# Mutating a nanobody against ribosomal protein L5

The target is 50S ribosomal protein L5 from Candidatus Comchoanobacteraceae.

Target sequence: MTAIKASVSKNKVSAKTGSARQDIEKQVMKKYGLKSNMAVPKVIKVTVNMGLGQNANDKKELENALQEMALITGQKPVVTKVRKSEANFKIRQGWPIGIKVTLRKERMDDFINYLLTMTMPAVREFRGIKKQSLDQQGNLSLGIPDQSVFRSIPFEMILSIHGLDITVTTSGRNREMSYDVLKLMGFPFIEKEEGGSNGN

Starting nanobody, numbered sequentially like the target: EVQLQASGGGLVQPGGSLRLSCAASGITYRINVMSWYRQAPGKQREVVATINVAGTTKYQDSVEGRFTISRDMAKNTVYLQMNSLKPEDTAVYFCNAESLFSDPKQYWGQGTQVTVSS

Predicted structure:
Amino acid sequence: MTAIKASVSKNKVSAKTGSARQDIEKQVMKKYGLKSNMAVPKVIKVTVNMGLGQNANDKKELENALQEMALITGQKPVVTKVRKSEANFKIRQGWPIGIKVTLRKERMDDFINYLLTMTMPAVREFRGIKKQSLDQQGNLSLGIPDQSVFRSIPFEMILSIHGLDITVTTSGRNREMSYDVLKLMGFPFIEKEEGGSNGN
Amino acid sequence: EVQLQASGGGLVQPGGSLRLSCAASGITYRINVMSWYRQAPGKQREVVATINVAGTTKYQDSVEGRFTISRDMAKNTVYLQMNSLKPEDTAVYFCNAESLFSDPKQYWGQGTQVTVSS
């Protein structure tokens, strides 16, 4: 592995840095010419959504999914429901379609750490987060295809495999800046996107 | 609340080695970064090494190549392997834990004395 000597990181910490957050802020401020640490993106919230589709109408499936989400996030989820009827009343207002939780502050920190240290390493063939998963405002969207990778769920509780959509909302208005901040905080981004693999 | 217990200090000759350990207890799942700091007599406390949840490490220039920080996630313990010790490494060493995403909180352990002298 070639030592990274670019502007991102020298694998060094300044002796006068009073905290790791200050060190990250200084690096980003220097790279982007920012005058205030208030301009450096922060993680604001994490939203976790589990779509249940047809299983949302099965009380056993719905109740199990609610318990699974509570174990994963440490917070009681809410049921997402159809807001209005569509096309000839085939879909009725008020029907459950999934479950959702929004995490802030300490519970957000706990979930992110769990995701980074336990969950993502357990995903089969996980190669890292694509930079394209960040939108133009610097918010990150992740898909976990199988909730069973969350070890806090007892195996016997799982009735059906459901994917999770995880959104990390940042205060950034810039994809590149949020990327740098999240990478320095330990999010495992892919170092090489779409390798130019031209046969020999 | 997070509680940190540091140990492993002592007296060692120049060129010697020591391994510091710091065990974290309490609400440890909020910790994103663990660090070692040191404070020599009459000087300000300074950061020596850090390790984050991804395993990324960073070192102060004066210790790079000689010190290695590592973390045992199962035991919630961080280690500092100190090799090729010099008299200027003499200090009280403190471990530190920090949350990065919410309002910043740092937790400090009690210090452990490292003395490098012939």

Every structure here is predicted, and every effect comes from comparing computed interfaces rather than from measurement.

1. The first trial puts K58R+F101D+S102A into the starting design, our initial template. Binder K58 forms a salt bridge with target D23, while in CDR3, F101 sits among target V43, I112, M185 and F187, and S102 hydrogen-bonds to target D109. The variant is predicted to bind far less strongly. It has no reliable pose, plausibly because aspartate brings charge into a hydrophobic pocket.

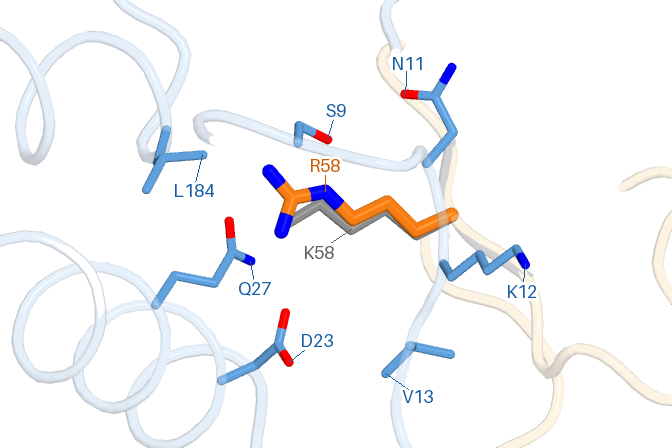
K58R on the template's pose near target N11, V13 and D23, with the old side chain gray, the new orange and target residues blue. Throughout, dashed lines are the polar contacts of just the one model drawn; the text follows the consensus of the predictions, so the two can differ.

2. N32G+S99R+F101M changes the pocket residue and two hydrogen-bonding residues: N32 pairs with target N113, and S99 with target D109. Predicted affinity is much lower than the template's. No dependable complex emerges; lost hydrogen bonds and a missing ring could both contribute.

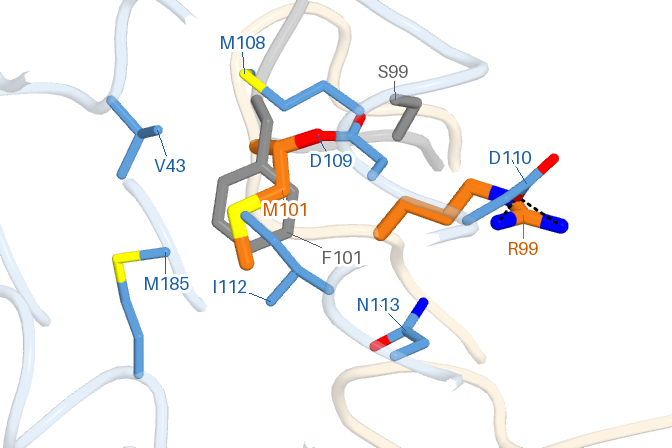
F101M and S99R beside target D109, I112 and M185.

3. Y29Q+R30N+P104D alters CDR1, where Y29 rests on target D110 and R30 forms a salt bridge with it, and CDR3, where P104 has no steady partner. Given these mutations, the binder is predicted to bind better, and it becomes the template. Q29 keeps the old contacts and N30 only grazes the target, while D104 hydrogen-bonds to target S19 and lies against R21. An acid beside that arginine may outweigh the lost salt bridge.

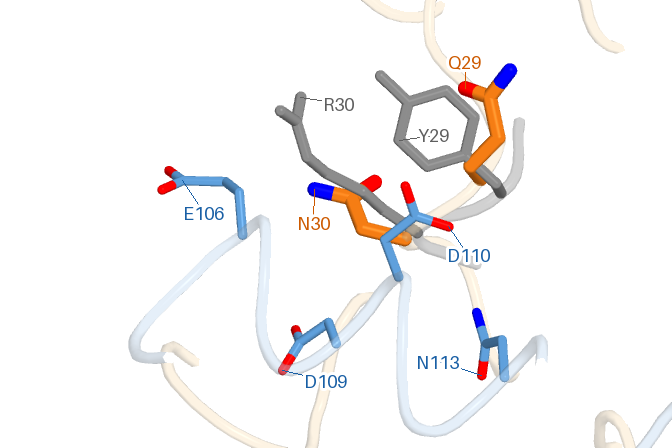
R30N and Y29Q beside target E106, D110 and N113.

4. In Y59P+F101W, the pocket residue changes along with Y59 of CDR2, whose backbone pairs with target N11 and V13. This binder is predicted to underperform the template badly. It cannot be placed with confidence. Proline lacks the amide hydrogen for backbone pairing, and tryptophan may overfill the pocket.

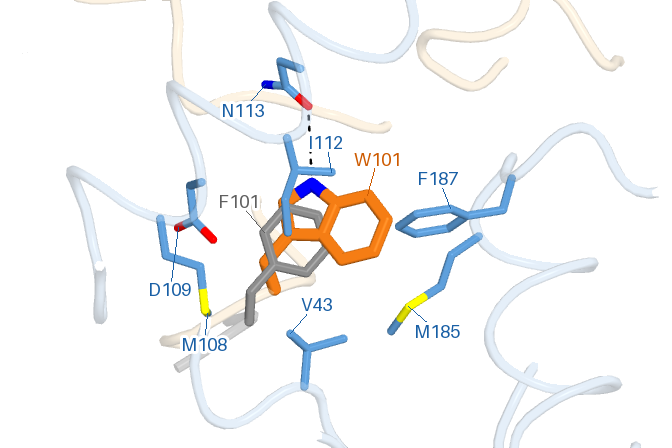
F101W among target I112, M185 and F187.

5. Q29Y+D104P restores two starting residues, where Q29 touches target D110 and N113, and D104 touches target S19 and R21. Here, modelled binding gets much worse. P104 still meets R21 but loses the hydrogen bond to S19, and the binder shifts, giving up framework packing on target V13, A15 and G18. This suggests that the earlier gain depended on Q29, D104 or both.

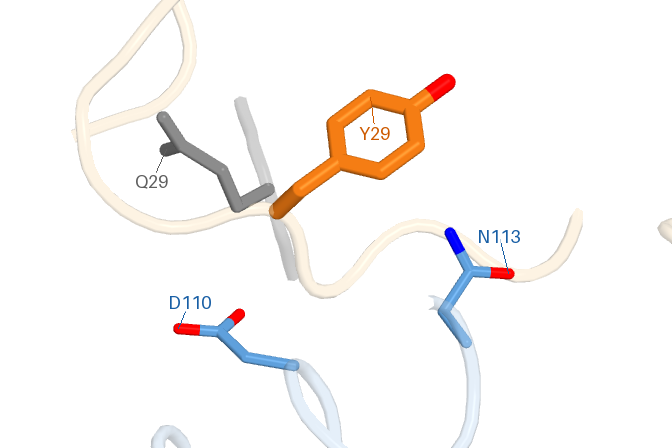
Q29Y beside target D110 and N113.

6. I31M+F101I replaces I31, whose backbone hydrogen-bonds to target N113, and the ring in the pocket. The prediction is that binding is sharply down. There is no trustworthy pose to inspect, but a branched isoleucine may fit poorly where a flat ring sat.

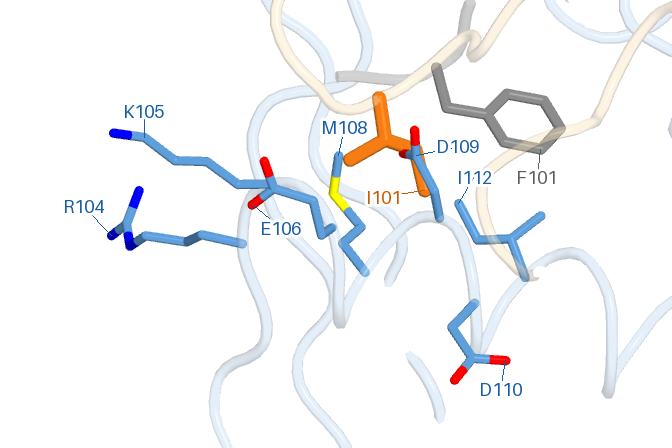
F101I on the template's pose, near target M108, D109 and I112.

7. Q29Y+N30R+K58M changes the CDR1 pair beside target D110, plus K58, which lies along target N11 and V13 and pairs with D23. The variant is expected to bind much more weakly, and its placement is uncertain. Since Y29 and R30 allowed docking in the starting design, suspicion falls on losing the lysine's charge.

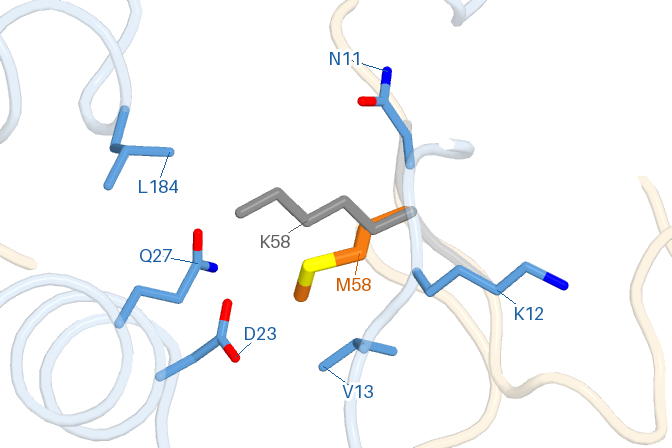
K58M on the template's pose, near target N11, V13 and D23.

8. Y59W+E98R+F101L alters the backbone-pairing tyrosine, the pocket ring and E98, which hydrogen-bonds to the target backbone at A20 and R21. Expected affinity is far below the template's, with no convincing pose. Arginine cannot accept hydrogen bonds as a carboxylate does, which offers one explanation among several.

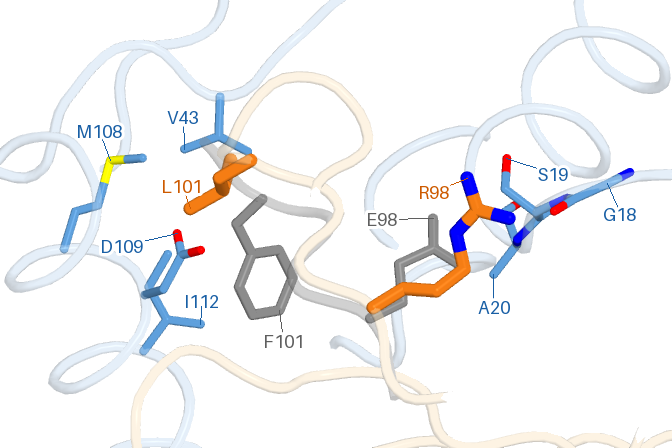
F101L and E98R on the template's pose, near target S19, A20 and I112.

9. Q29Y+N30R+K58I again changes the residues next to target D110 and the partner of target D23. With these mutations, the binder is predicted to bind far worse. Its position is unresolved. Isoleucine, like methionine, offers hydrophobic surface without charge, so both results are consistent with the salt bridge mattering.

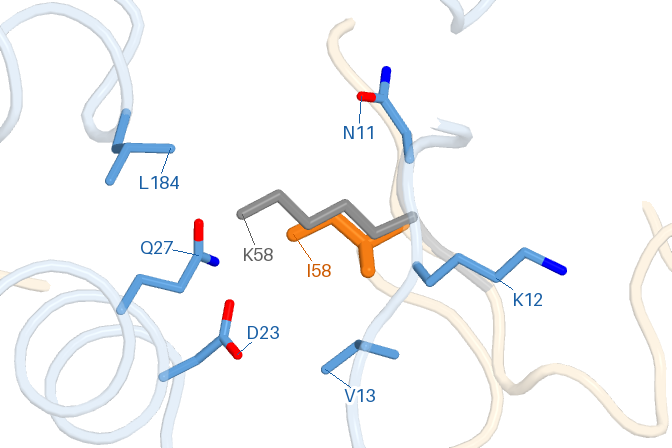
K58I on the template's pose, near target V13, D23 and Q27.

10. In N32R+G55L+F101R, N32 brushes target D109 and N113, G55 has no regular contact, and F101 occupies the pocket. This binder is predicted to fall well short of the template and finds no clear docking position. Despite the acids nearby, arginine presumably suits the hydrophobic pocket poorly.

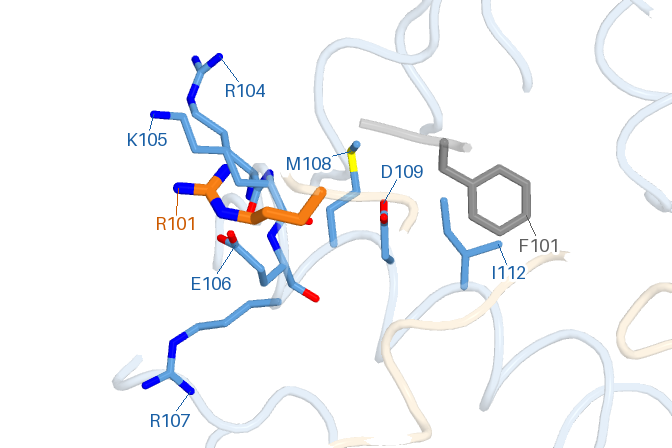
F101R on the template's pose, near target E106, D109 and I112.

11. V33L+D104S enlarges V33, which rests on target A20, and removes the acid beside target S19 and R21. Computed binding gets much worse, leaving no reliable complex. Leucine may crowd a close contact, or serine may be a poor substitute for the charge near R21.

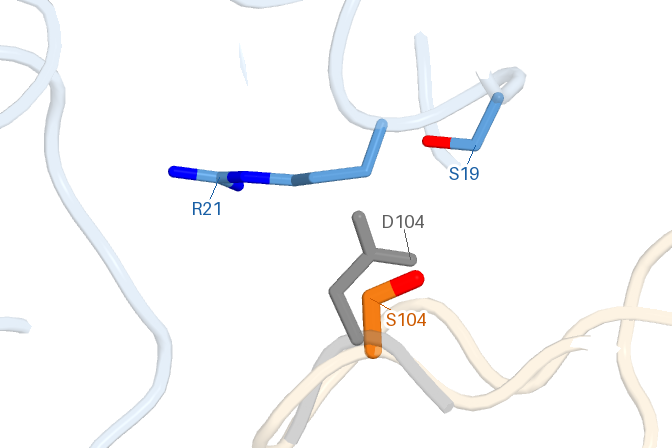
D104S beside target S19 and R21.

12. L100T+F101L changes neighbouring CDR3 residues that both touch target M185. The predicted call is a steep drop in binding. No pose is dependable, but two smaller side chains, one of them polar, would probably cover less of the hydrophobic patch.

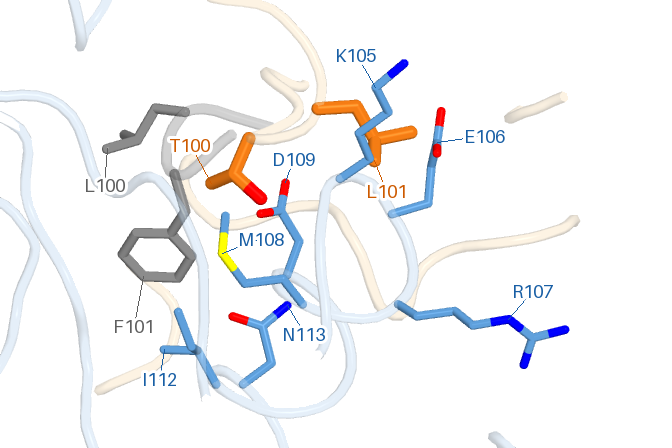
F101L and L100T on the template's pose, near target M108, D109 and I112.

13. N32R+E98R+D103V replaces N32 near target N113, E98 against target S19 and A20, and D103, which sits close to the like-charged target E106. The variant is expected to bind far less strongly and has no settled placement. Any relief of repulsion seems outweighed, perhaps because E98's hydrogen bonds go and two bulky arginines arrive.

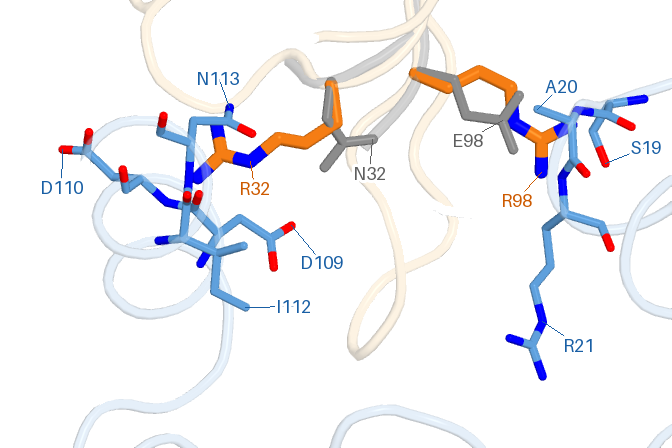
E98R and N32R on the template's pose, near target A20, R21 and N113.

14. T57S+Y59F+F101L trims T57, which grazes target N11, along with the backbone-pairing Y59 and the pocket residue. Predicted affinity is much lower than the template's. Without a credible pose, contacts cannot explain this, though F101L recurs from other weakened variants.

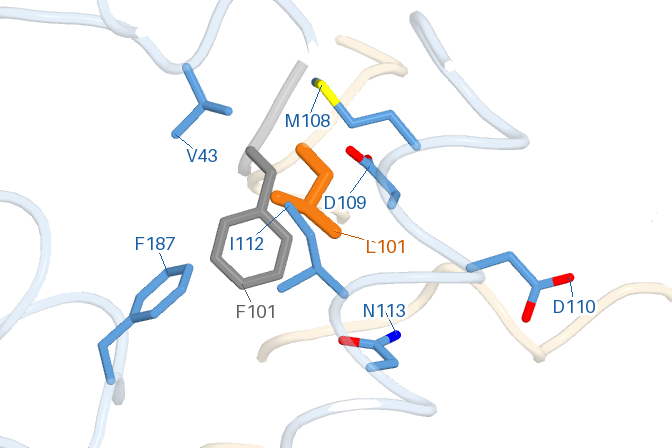
F101L on the template's pose, near target V43, I112 and F187.

15. Q29R+N30A changes Q29, which leans on target D110, and N30, which only skims the acidic helix there. Given this pair, the binder is predicted to bind better, and it becomes the template. R29 forms a salt bridge with target D110 and keeps its backbone bond to N113, while A30 nestles against target E106 and D110. Binder N32 and the L100 backbone gain hydrogen bonds to target D109. Complementary charge beside a small residue may let the loop seat more closely.

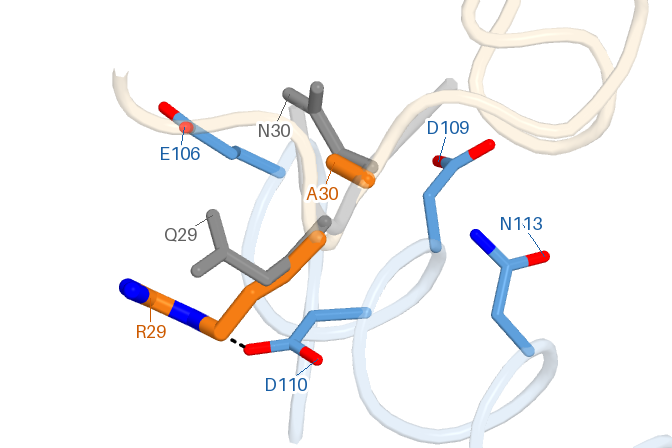
Q29R and N30A beside target E106, D109, D110 and N113.

16. R29L+F101E replaces the partner of target D110 and the ring lying against target I112, M185 and F187. This binder is expected to trail the template by a wide margin. It has no well-defined pose, plausibly because it both loses a salt bridge and puts an acid into the pocket beside target D109.

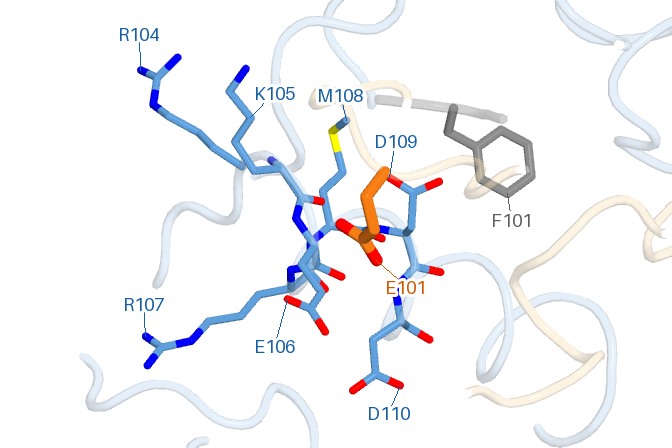
F101E on the template's pose, near target E106, D109 and D110.

17. A30I+Y59F enlarges the alanine against target E106 and D110, and removes the hydroxyl from Y59, the backbone partner of target N11 and V13. Predicted binding gets much worse. The binder shifts: I30 meets target N113 and Y114, F59 has no steady contact, and binder R29 and I31 lose their backbone bonds to N113. Bulk at position 30 may displace the loop, although the longer, flexible arginine fitted at the start, and Y59F may share responsibility.

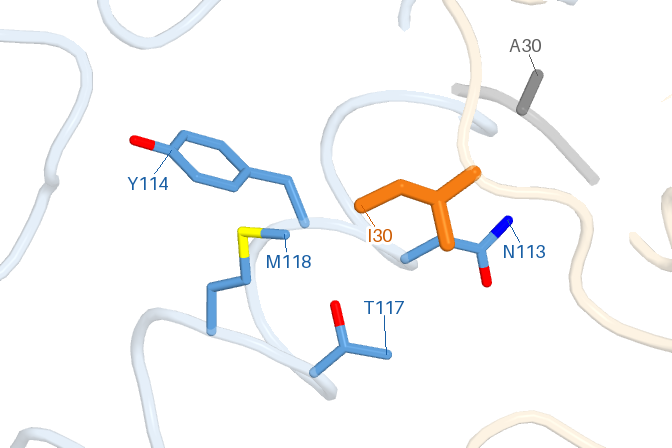
A30I near target N113, Y114 and T117, with the old binder laid onto the new pose.

The best design comes from trial 15 and carries Y29R+R30A+P104D relative to the start. It is predicted to bind far better than the starting nanobody, with moderate confidence in the modelled interface.

Final sequence: EVQLQASGGGLVQPGGSLRLSCAASGITRAINVMSWYRQAPGKQREVVATINVAGTTKYQDSVEGRFTISRDMAKNTVYLQMNSLKPEDTAVYFCNAESLFSDDKQYWGQGTQVTVSS

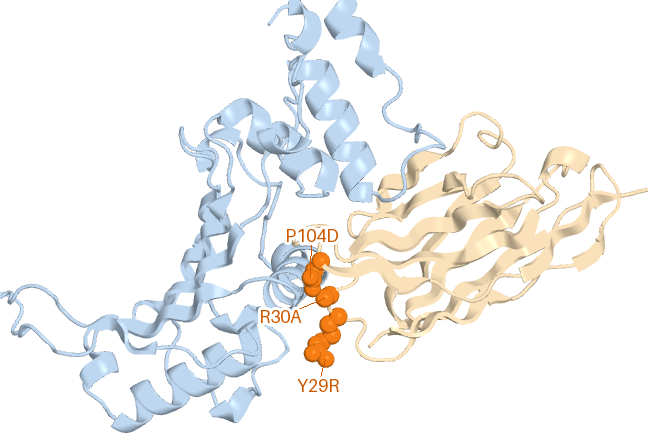
The final complex, with the target pale blue, the binder pale orange and side chains that differ from the start as orange spheres.

The predictions favor a binder that holds the target's acidic helix, the adjoining hydrophobic pocket and the N-terminal loop together. In CDR1, they favor arginine at 29 facing target D110 and a small residue at 30, with I31 and N32 hydrogen-bonding to target N113. In CDR3, they favor an acid at 98 against the target backbone, hydrophobic L100, and phenylalanine at 101. D104 belongs to the favored combination, although its contacts with target S19 and R21 are not evident in the final model. Along the target's N-terminal stretch, they favor lysine at binder position 58 pairing with D23, and backbone hydrogen bonds from binder V47 and Y59.

The changes to avoid, on these predictions, are replacing F101, K58 or Y59, reversing the charge at 98, and combining leucine at 33 with serine at 104. Every variant lacking F101 is predicted to bind far worse, whether the replacement is charged, aliphatic or a larger aromatic. No mutation was tried alone, however, so each preference remains an inference from combinations.